Target, the archaeal addiction module toxin RelE: MYNLDIKPEADKIFSKLSKKNKKQLAIIYKKIEEIRNNPEHDYKFLRTPLQSFKRVHIDKHFVLIFKIDHENEIVDIYYFDHHDKVYEWQPKE

Starting antibody Fv, with each chain numbered sequentially: VH: QVQLVQSGAEVKKPGASVKVSCKAFGYTFAYRDVHWVRQAPGQGLEWVGWIDPDGGDTNYAQKFQGRVTMTRDTSISTAYMELSRLRSDDTAVYYCARGGPLLGALDIWGQGTMVTVSS VL: DIQMTQSPSSVSASVGDRVTIACRASESVDLFLNWYQQRPGKAPQLLIYAVPQLHSGVPSRFSGSGSGTDFTLTINSLQPEDFATYYCQQNFSDEHTFGGGTKLEIK

All structures and changes in binding described here were computed, and none was checked by experiment.

## Mutant 1

VH V34->I + VH G104->D left predicted affinity essentially unchanged. VH position 34, in CDR-H1, made no lasting contact with the target as either valine or isoleucine. In CDR-H3, the aspartate grazed target S18, where glycine had made no regular contact. Neither mutation was kept.

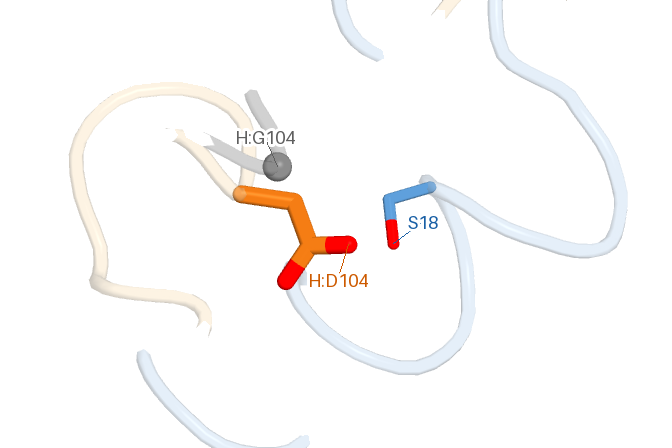
VH G104->D near target S18, with the old side chain in gray, the new one in orange and the target in blue. In every panel, a dashed line is a polar contact in that particular model; the description keeps to bonds found in a majority of the models.

## Mutant 2

With VL D30->N + VL F32->Y, both in CDR-L1, the modelled interface improved. VL F32 had rested against target K22 and A26. Tyrosine kept the K22 packing and, with a hydroxyl now available, hydrogen-bonded to that residue's backbone. VL N30 brushed target K23 and A26, which the aspartate had not engaged, and VL F92 gained packing on target K22. The hydrogen bond was a plausible contributor, but neither mutation was tested alone. Both were carried forward.

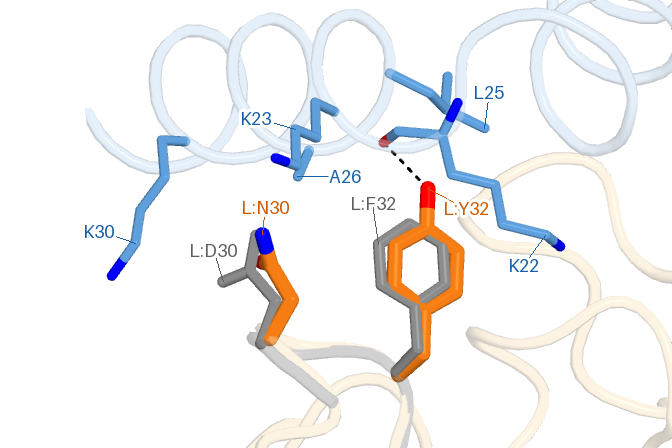
VL F32->Y + VL D30->N, with target K22, K23, L25, A26 and K30.

## Mutant 3

Computed binding held about level after VH L103->M in CDR-H3. Leucine had lain against target L25 and Y29, and methionine covered both while also reaching target A26. This helical patch seemed to accept either hydrophobic side chain, with no evident reward for the longer reach. Leucine stayed.

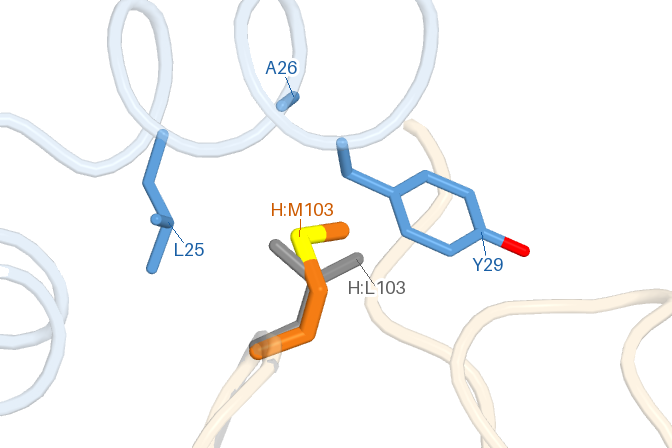
VH L103->M beside target L25, A26 and Y29.

## Mutant 4

Predicted affinity was lower for VH D52->S + VL Q53->K. In CDR-H2, serine gave up the salt bridges from VH D52 to target K16 and K19. VH D54 also lost its bridges to target K12 and K16, and VH D33 its packing on target K19. In CDR-L2, lysine traded glutamine's hydrogen bonds to target Y29 and E33, and its Y29 packing, for packing and a salt bridge with E33. The lost charge pairs probably outweighed the new one, and the mutant was dropped.

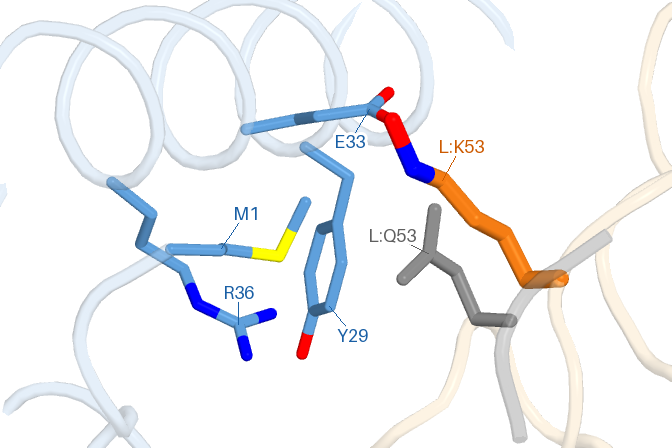
VL Q53->K with target M1, Y29, E33 and R36.

## Mutant 5

VH Y31->F + VL Y32->H sent computed binding sharply down. VH Y31, in CDR-H1, had contacted target P8 and K12 and made a backbone hydrogen bond to target S15, while VL Y32 had held target K22. The mutant could not be placed reliably on the target, so its contacts were unknown. Histidine may have been too short to replace the tyrosine hydrogen bond, though the VH mutation could also have mattered. Both were discarded.

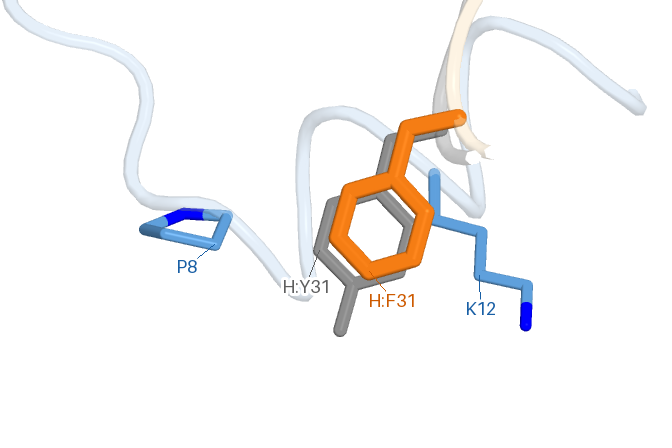
VH Y31->F near target P8 and K12.

## Mutant 6

The modelled interface deteriorated severely with VH D52->R + VH P101->S. VH D52 had paired with target K16 and K19, and VH P101, in CDR-H3, had sat against target I6. No dependable binding geometry emerged for the mutant. Arginine facing two lysines suggested charge repulsion, but this could not be separated from the effect of a polar, more flexible serine in place of proline. Neither was retained.

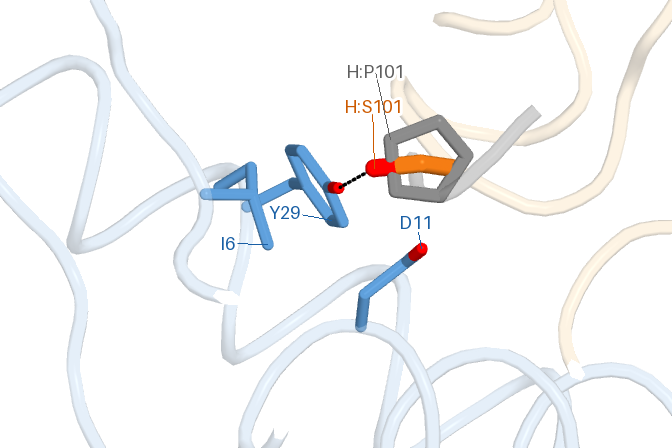
VH P101->S with target I6, D11 and Y29.

## Mutant 7

After VL F92->E in CDR-L3, predicted affinity was much lower. Phenylalanine had packed against target K22, whereas glutamate only skimmed it and formed no salt bridge. VH D33 also lost its packing on target K19. Lysine has a long hydrocarbon stem beneath its charge, and here a ring against that stem appeared more useful than an opposite charge. The mutation was rejected.

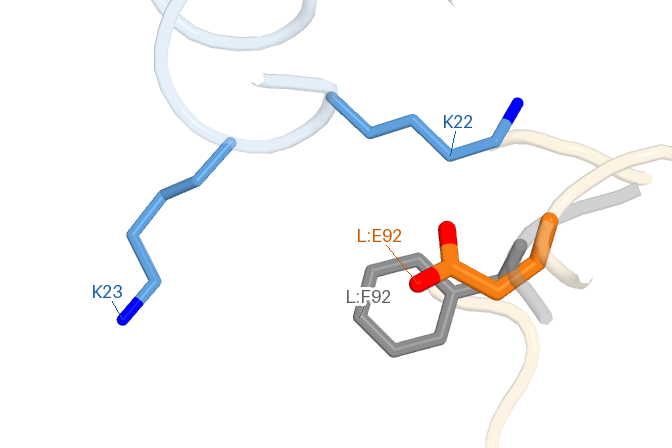
VL F92->E next to target K22 and K23.

## Mutant 8

VL F92->D was predicted to diminish binding greatly. It removed the ring that had covered target K22, and the resulting complex was too uncertain to assign contacts. Both acids had now fared badly as single mutations, supporting the inference that this position needed nonpolar surface. Phenylalanine remained.

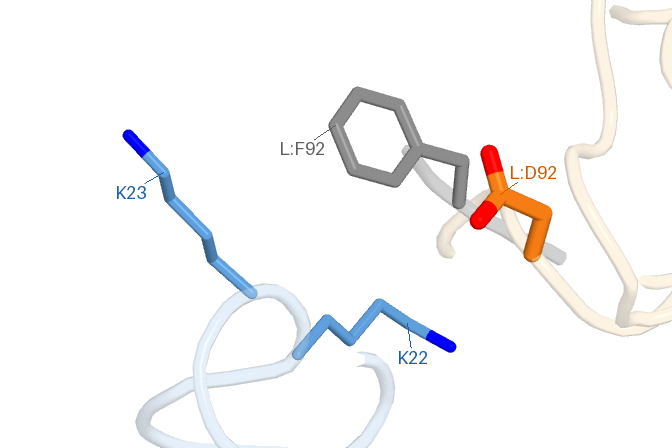
VL F92->D next to target K22 and K23.

## Mutant 9

Computed binding went up with VH P101->I. Like proline, isoleucine leaned on target I6, a strand residue, so the differences lay elsewhere. VH L102 gained packing on target F14, VL Y49 on target Y29, and VL F92 on target K23. Packing was lost between VH R32 and target D11 and between VH D33 and target K19, as was the VH D54 bridge to target K12. Removing proline's backbone constraint may have let CDR-H3 settle against the hydrophobic surface. This became the best design so far.

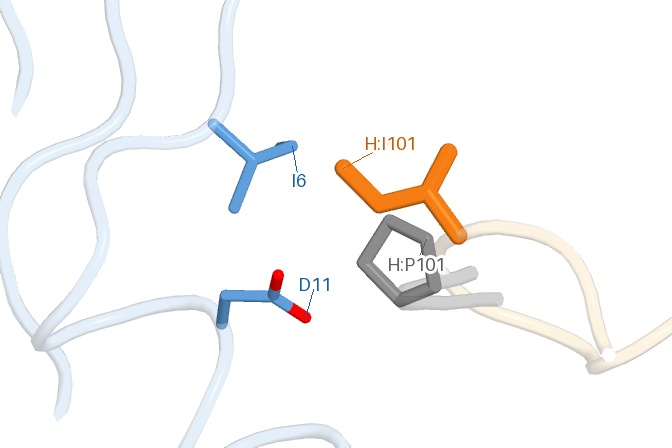
VH P101->I with target I6 and D11.

## Mutant 10

For VH Y31->W + VL L31->V, the modelled interface deteriorated. Tryptophan preserved the packing on target P8 and added a backbone hydrogen bond to target S15. In CDR-L1, leucine had spanned target A26, Y29 and K30, but the shorter valine reached only Y29. That target tyrosine gained hydrogen bonds with VL A50 and VL Q53 while losing its packing with VL Y49. Reduced nonpolar coverage of the helix was one possible cause. The pair was set aside.

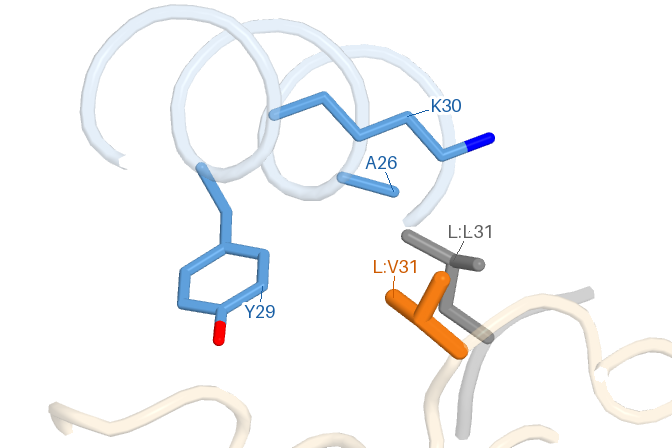
VL L31->V beside target A26, Y29 and K30.

## Mutant 11

VH D52->Q + VL Q53->N gave a lower predicted affinity. The salt bridge from VH D52 to target K19 gave way to glancing contacts with target S15 and K19. VL Q53 had only brushed target Y29 and E33, and asparagine hydrogen-bonded to Y29, but VL L31 slipped off target A26. A neutral hydrogen bond apparently did not repay the lost charge pair and packing. Neither mutation went forward.

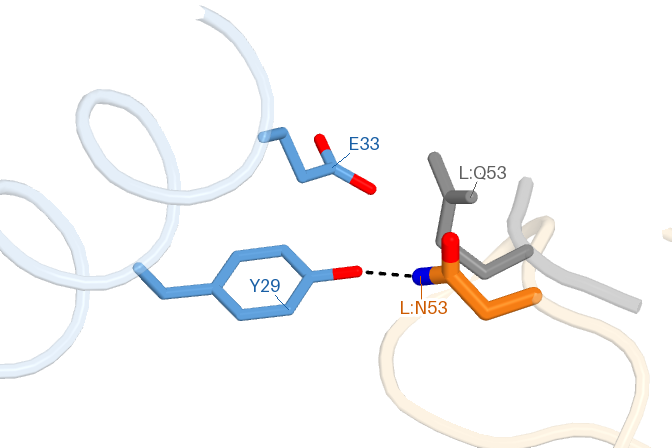
VL Q53->N with target Y29 and E33.

## Mutant 12

With VH D33->G + VL Q53->H, computed binding went far down. Glycine removed the CDR-H1 salt bridge to target K19, and VH L102 left target F14. These losses came despite histidine packing and hydrogen-bonding with target Y29 and E33, which glutamine had hardly engaged, and VH D54 regaining its bridge to target K12. The result suggested an important role for VH D33 without isolating it. The mutant was dropped.

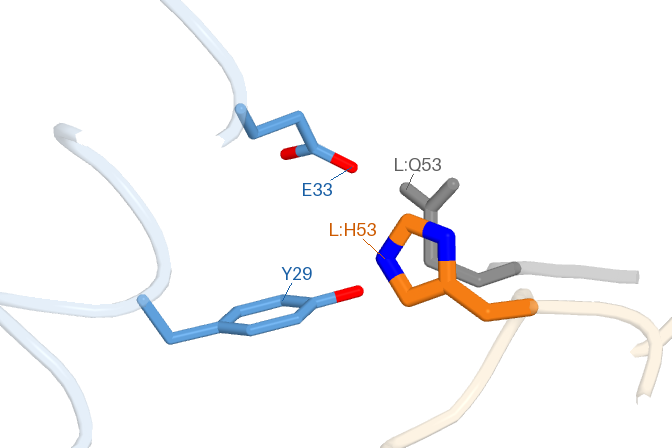
VL Q53->H with target Y29 and E33.

## Mutant 13

VH L102->I + VL N91->F was predicted to diminish binding severely. VH L102, in CDR-H3, had nestled among target F14, Y29 and I32, and VL N91, in CDR-L3, had made a backbone hydrogen bond to target K22. The mutant had no trustworthy modelled placement. Isoleucine's branch next to the backbone might have fitted poorly, or the added ring might have disturbed CDR-L3. Both were discarded.

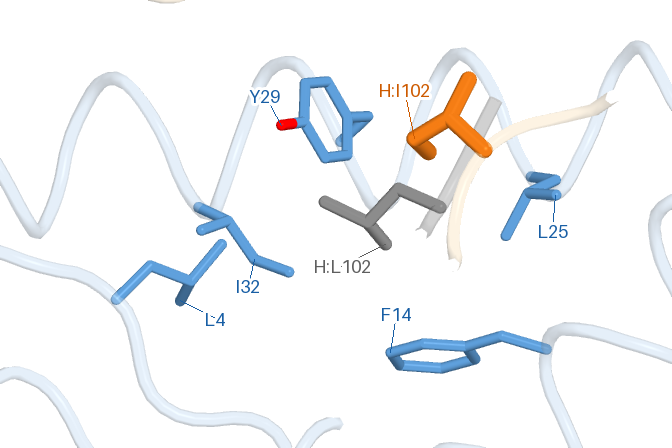
VH L102->I among target L4, F14, L25, Y29 and I32.

## Mutant 14

Predicted affinity was higher with VL L31->I + VL Q53->K. Isoleucine held target A26 and Y29 but released target K30, and lysine turned glutamine's faint contacts into a salt bridge with target E33. VH L102 and VL Y49 both stopped packing on target Y29. The same lysine had appeared in mutant 4, which pointed to VH D52->S as the likelier problem there, although the backgrounds differed. Both mutations joined the best design so far.

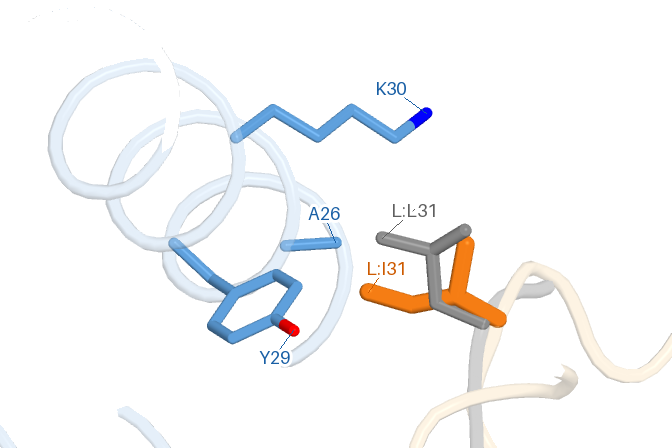
VL L31->I beside target A26, Y29 and K30.

## Mutant 15

VH P53->R, in CDR-H2, was predicted to boost binding. Proline had made no sustained contact, whereas the long, positive arginine formed a salt bridge with target D11 and lay along target K12. VL K53 also gained packing on target Y29. VH Y31 came away from target P8 and VH D52 lost its bridge to target K19, so that bridge seemed dispensable in this arrangement. The arginine was carried forward.

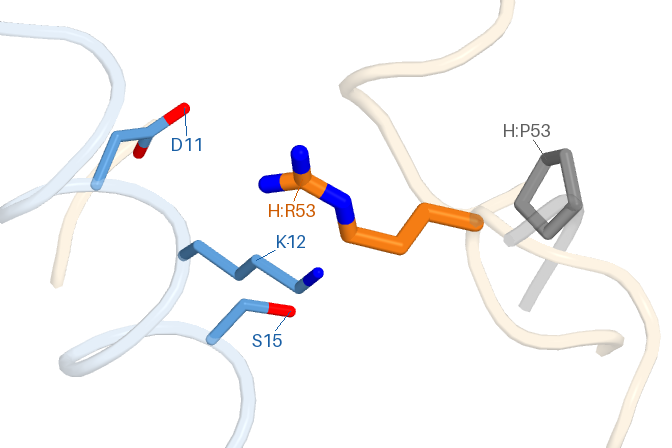
VH P53->R with target D11, K12 and S15.

## Mutant 16

The modelled interface deteriorated markedly after VL N30->F. Asparagine had lightly touched target K23 and A26. Phenylalanine packed against K23, and VH R32 gained a salt bridge with target D11. However, VH L102 lost target I6 and F14, and VL I31 lost target Y29. Accommodating a bulky ring at the edge may have pulled the binder off its hydrophobic contacts. Asparagine was kept.

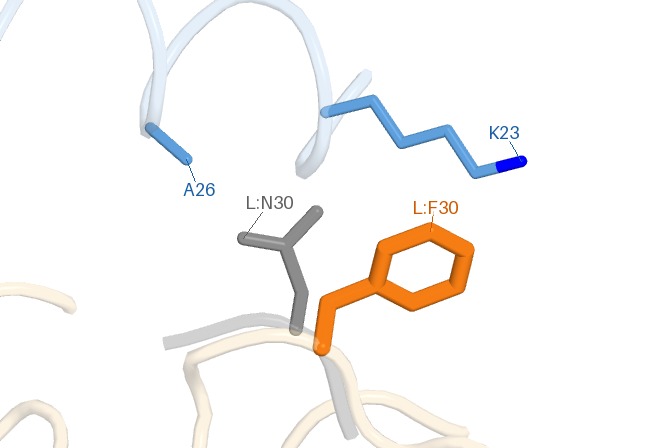
VL N30->F near target K23 and A26.

## Mutant 17

VL N91->F on its own drove computed binding steeply down. The backbone hydrogen bond to target K22 survived, VL F92 gained another to the same residue, and VL Y32 gained packing and a hydrogen bond with target A26. These contacts did not explain the decline. The mutation was rejected, and its effect alone meant that mutant 13 could not be read as evidence against VH L102->I.

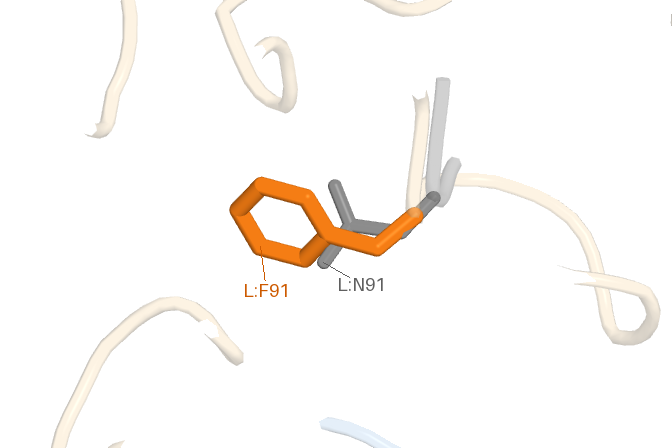
VL N91->F, with no target residue near enough to be drawn.

## Mutant 18

With VL K53->V, predicted affinity was far lower. Lysine had packed against target Y29 and E33 and paired with the E33 carboxylate, while the short, neutral valine made no persistent contact. VH L102 also lost target I6 and F14. Both reach and positive charge probably mattered at this CDR-L2 position, and lysine stayed.

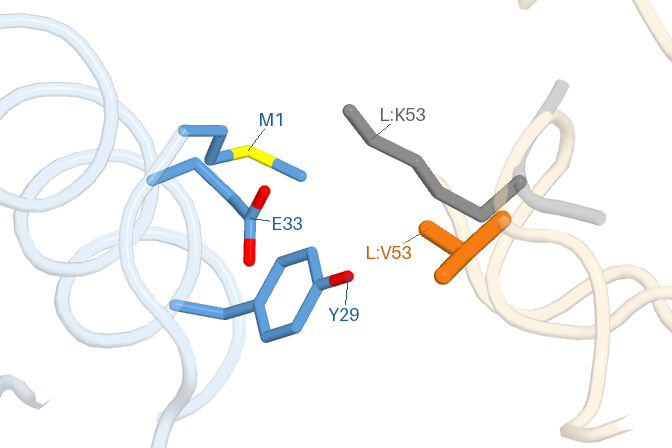
VL K53->V with target M1, Y29 and E33.

## Final design

Mutant 15 was the best overall, with a predicted affinity far higher than that of the starting design and a confidently modelled interface. It carried VH P53->R + VH P101->I + VL D30->N + VL L31->I + VL F32->Y + VL Q53->K.

Final sequence: VH: QVQLVQSGAEVKKPGASVKVSCKAFGYTFAYRDVHWVRQAPGQGLEWVGWIDRDGGDTNYAQKFQGRVTMTRDTSISTAYMELSRLRSDDTAVYYCARGGILLGALDIWGQGTMVTVSS VL: DIQMTQSPSSVSASVGDRVTIACRASESVNIYLNWYQQRPGKAPQLLIYAVPKLHSGVPSRFSGSGSGTDFTLTINSLQPEDFATYYCQQNFSDEHTFGGGTKLEIK

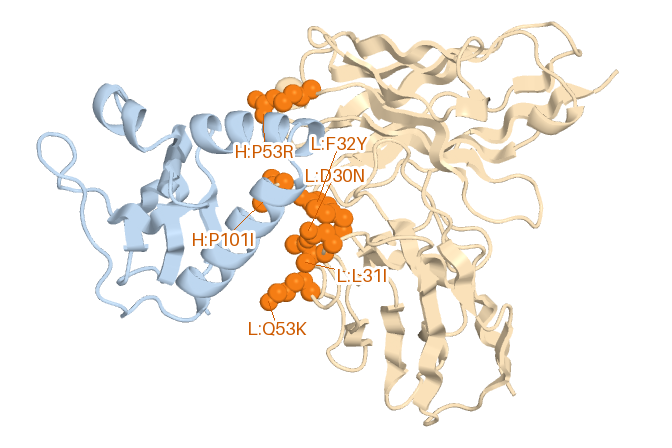
The whole final complex, with the target in pale blue, the binder in pale orange and the side chains that differ from the start as orange spheres.

## What the predictions favored

The predictions favored aliphatic side chains over the target's hydrophobic surface: VH L102 against target I6, F14 and I32, VH L103 against target L25 and Y29, and VL I31 against target A26 and Y29. Methionine served about equally at VH 103, and isoleucine was preferred to proline at VH 101. Around target K22, they favored aromatic packing from VL Y32 and VL F92, with hydrogen bonds from VL Y32 and VL N91.

Matched charges completed the modelled interface: VH R53 with target D11, VL K53 with target E33, and VH D33 with target K19, on which VH W50 also rested.

The clearest things to avoid were acids at VL 92, phenylalanine at VL 30 or VL 91, and a short nonpolar residue such as valine at VL 53. Replacing VH D33 or VH D52 also accompanied lower predicted affinity, though only in paired mutations. An added contact did not by itself raise computed binding, and every mutant seen to separate VH L102 from target F14 fared much worse.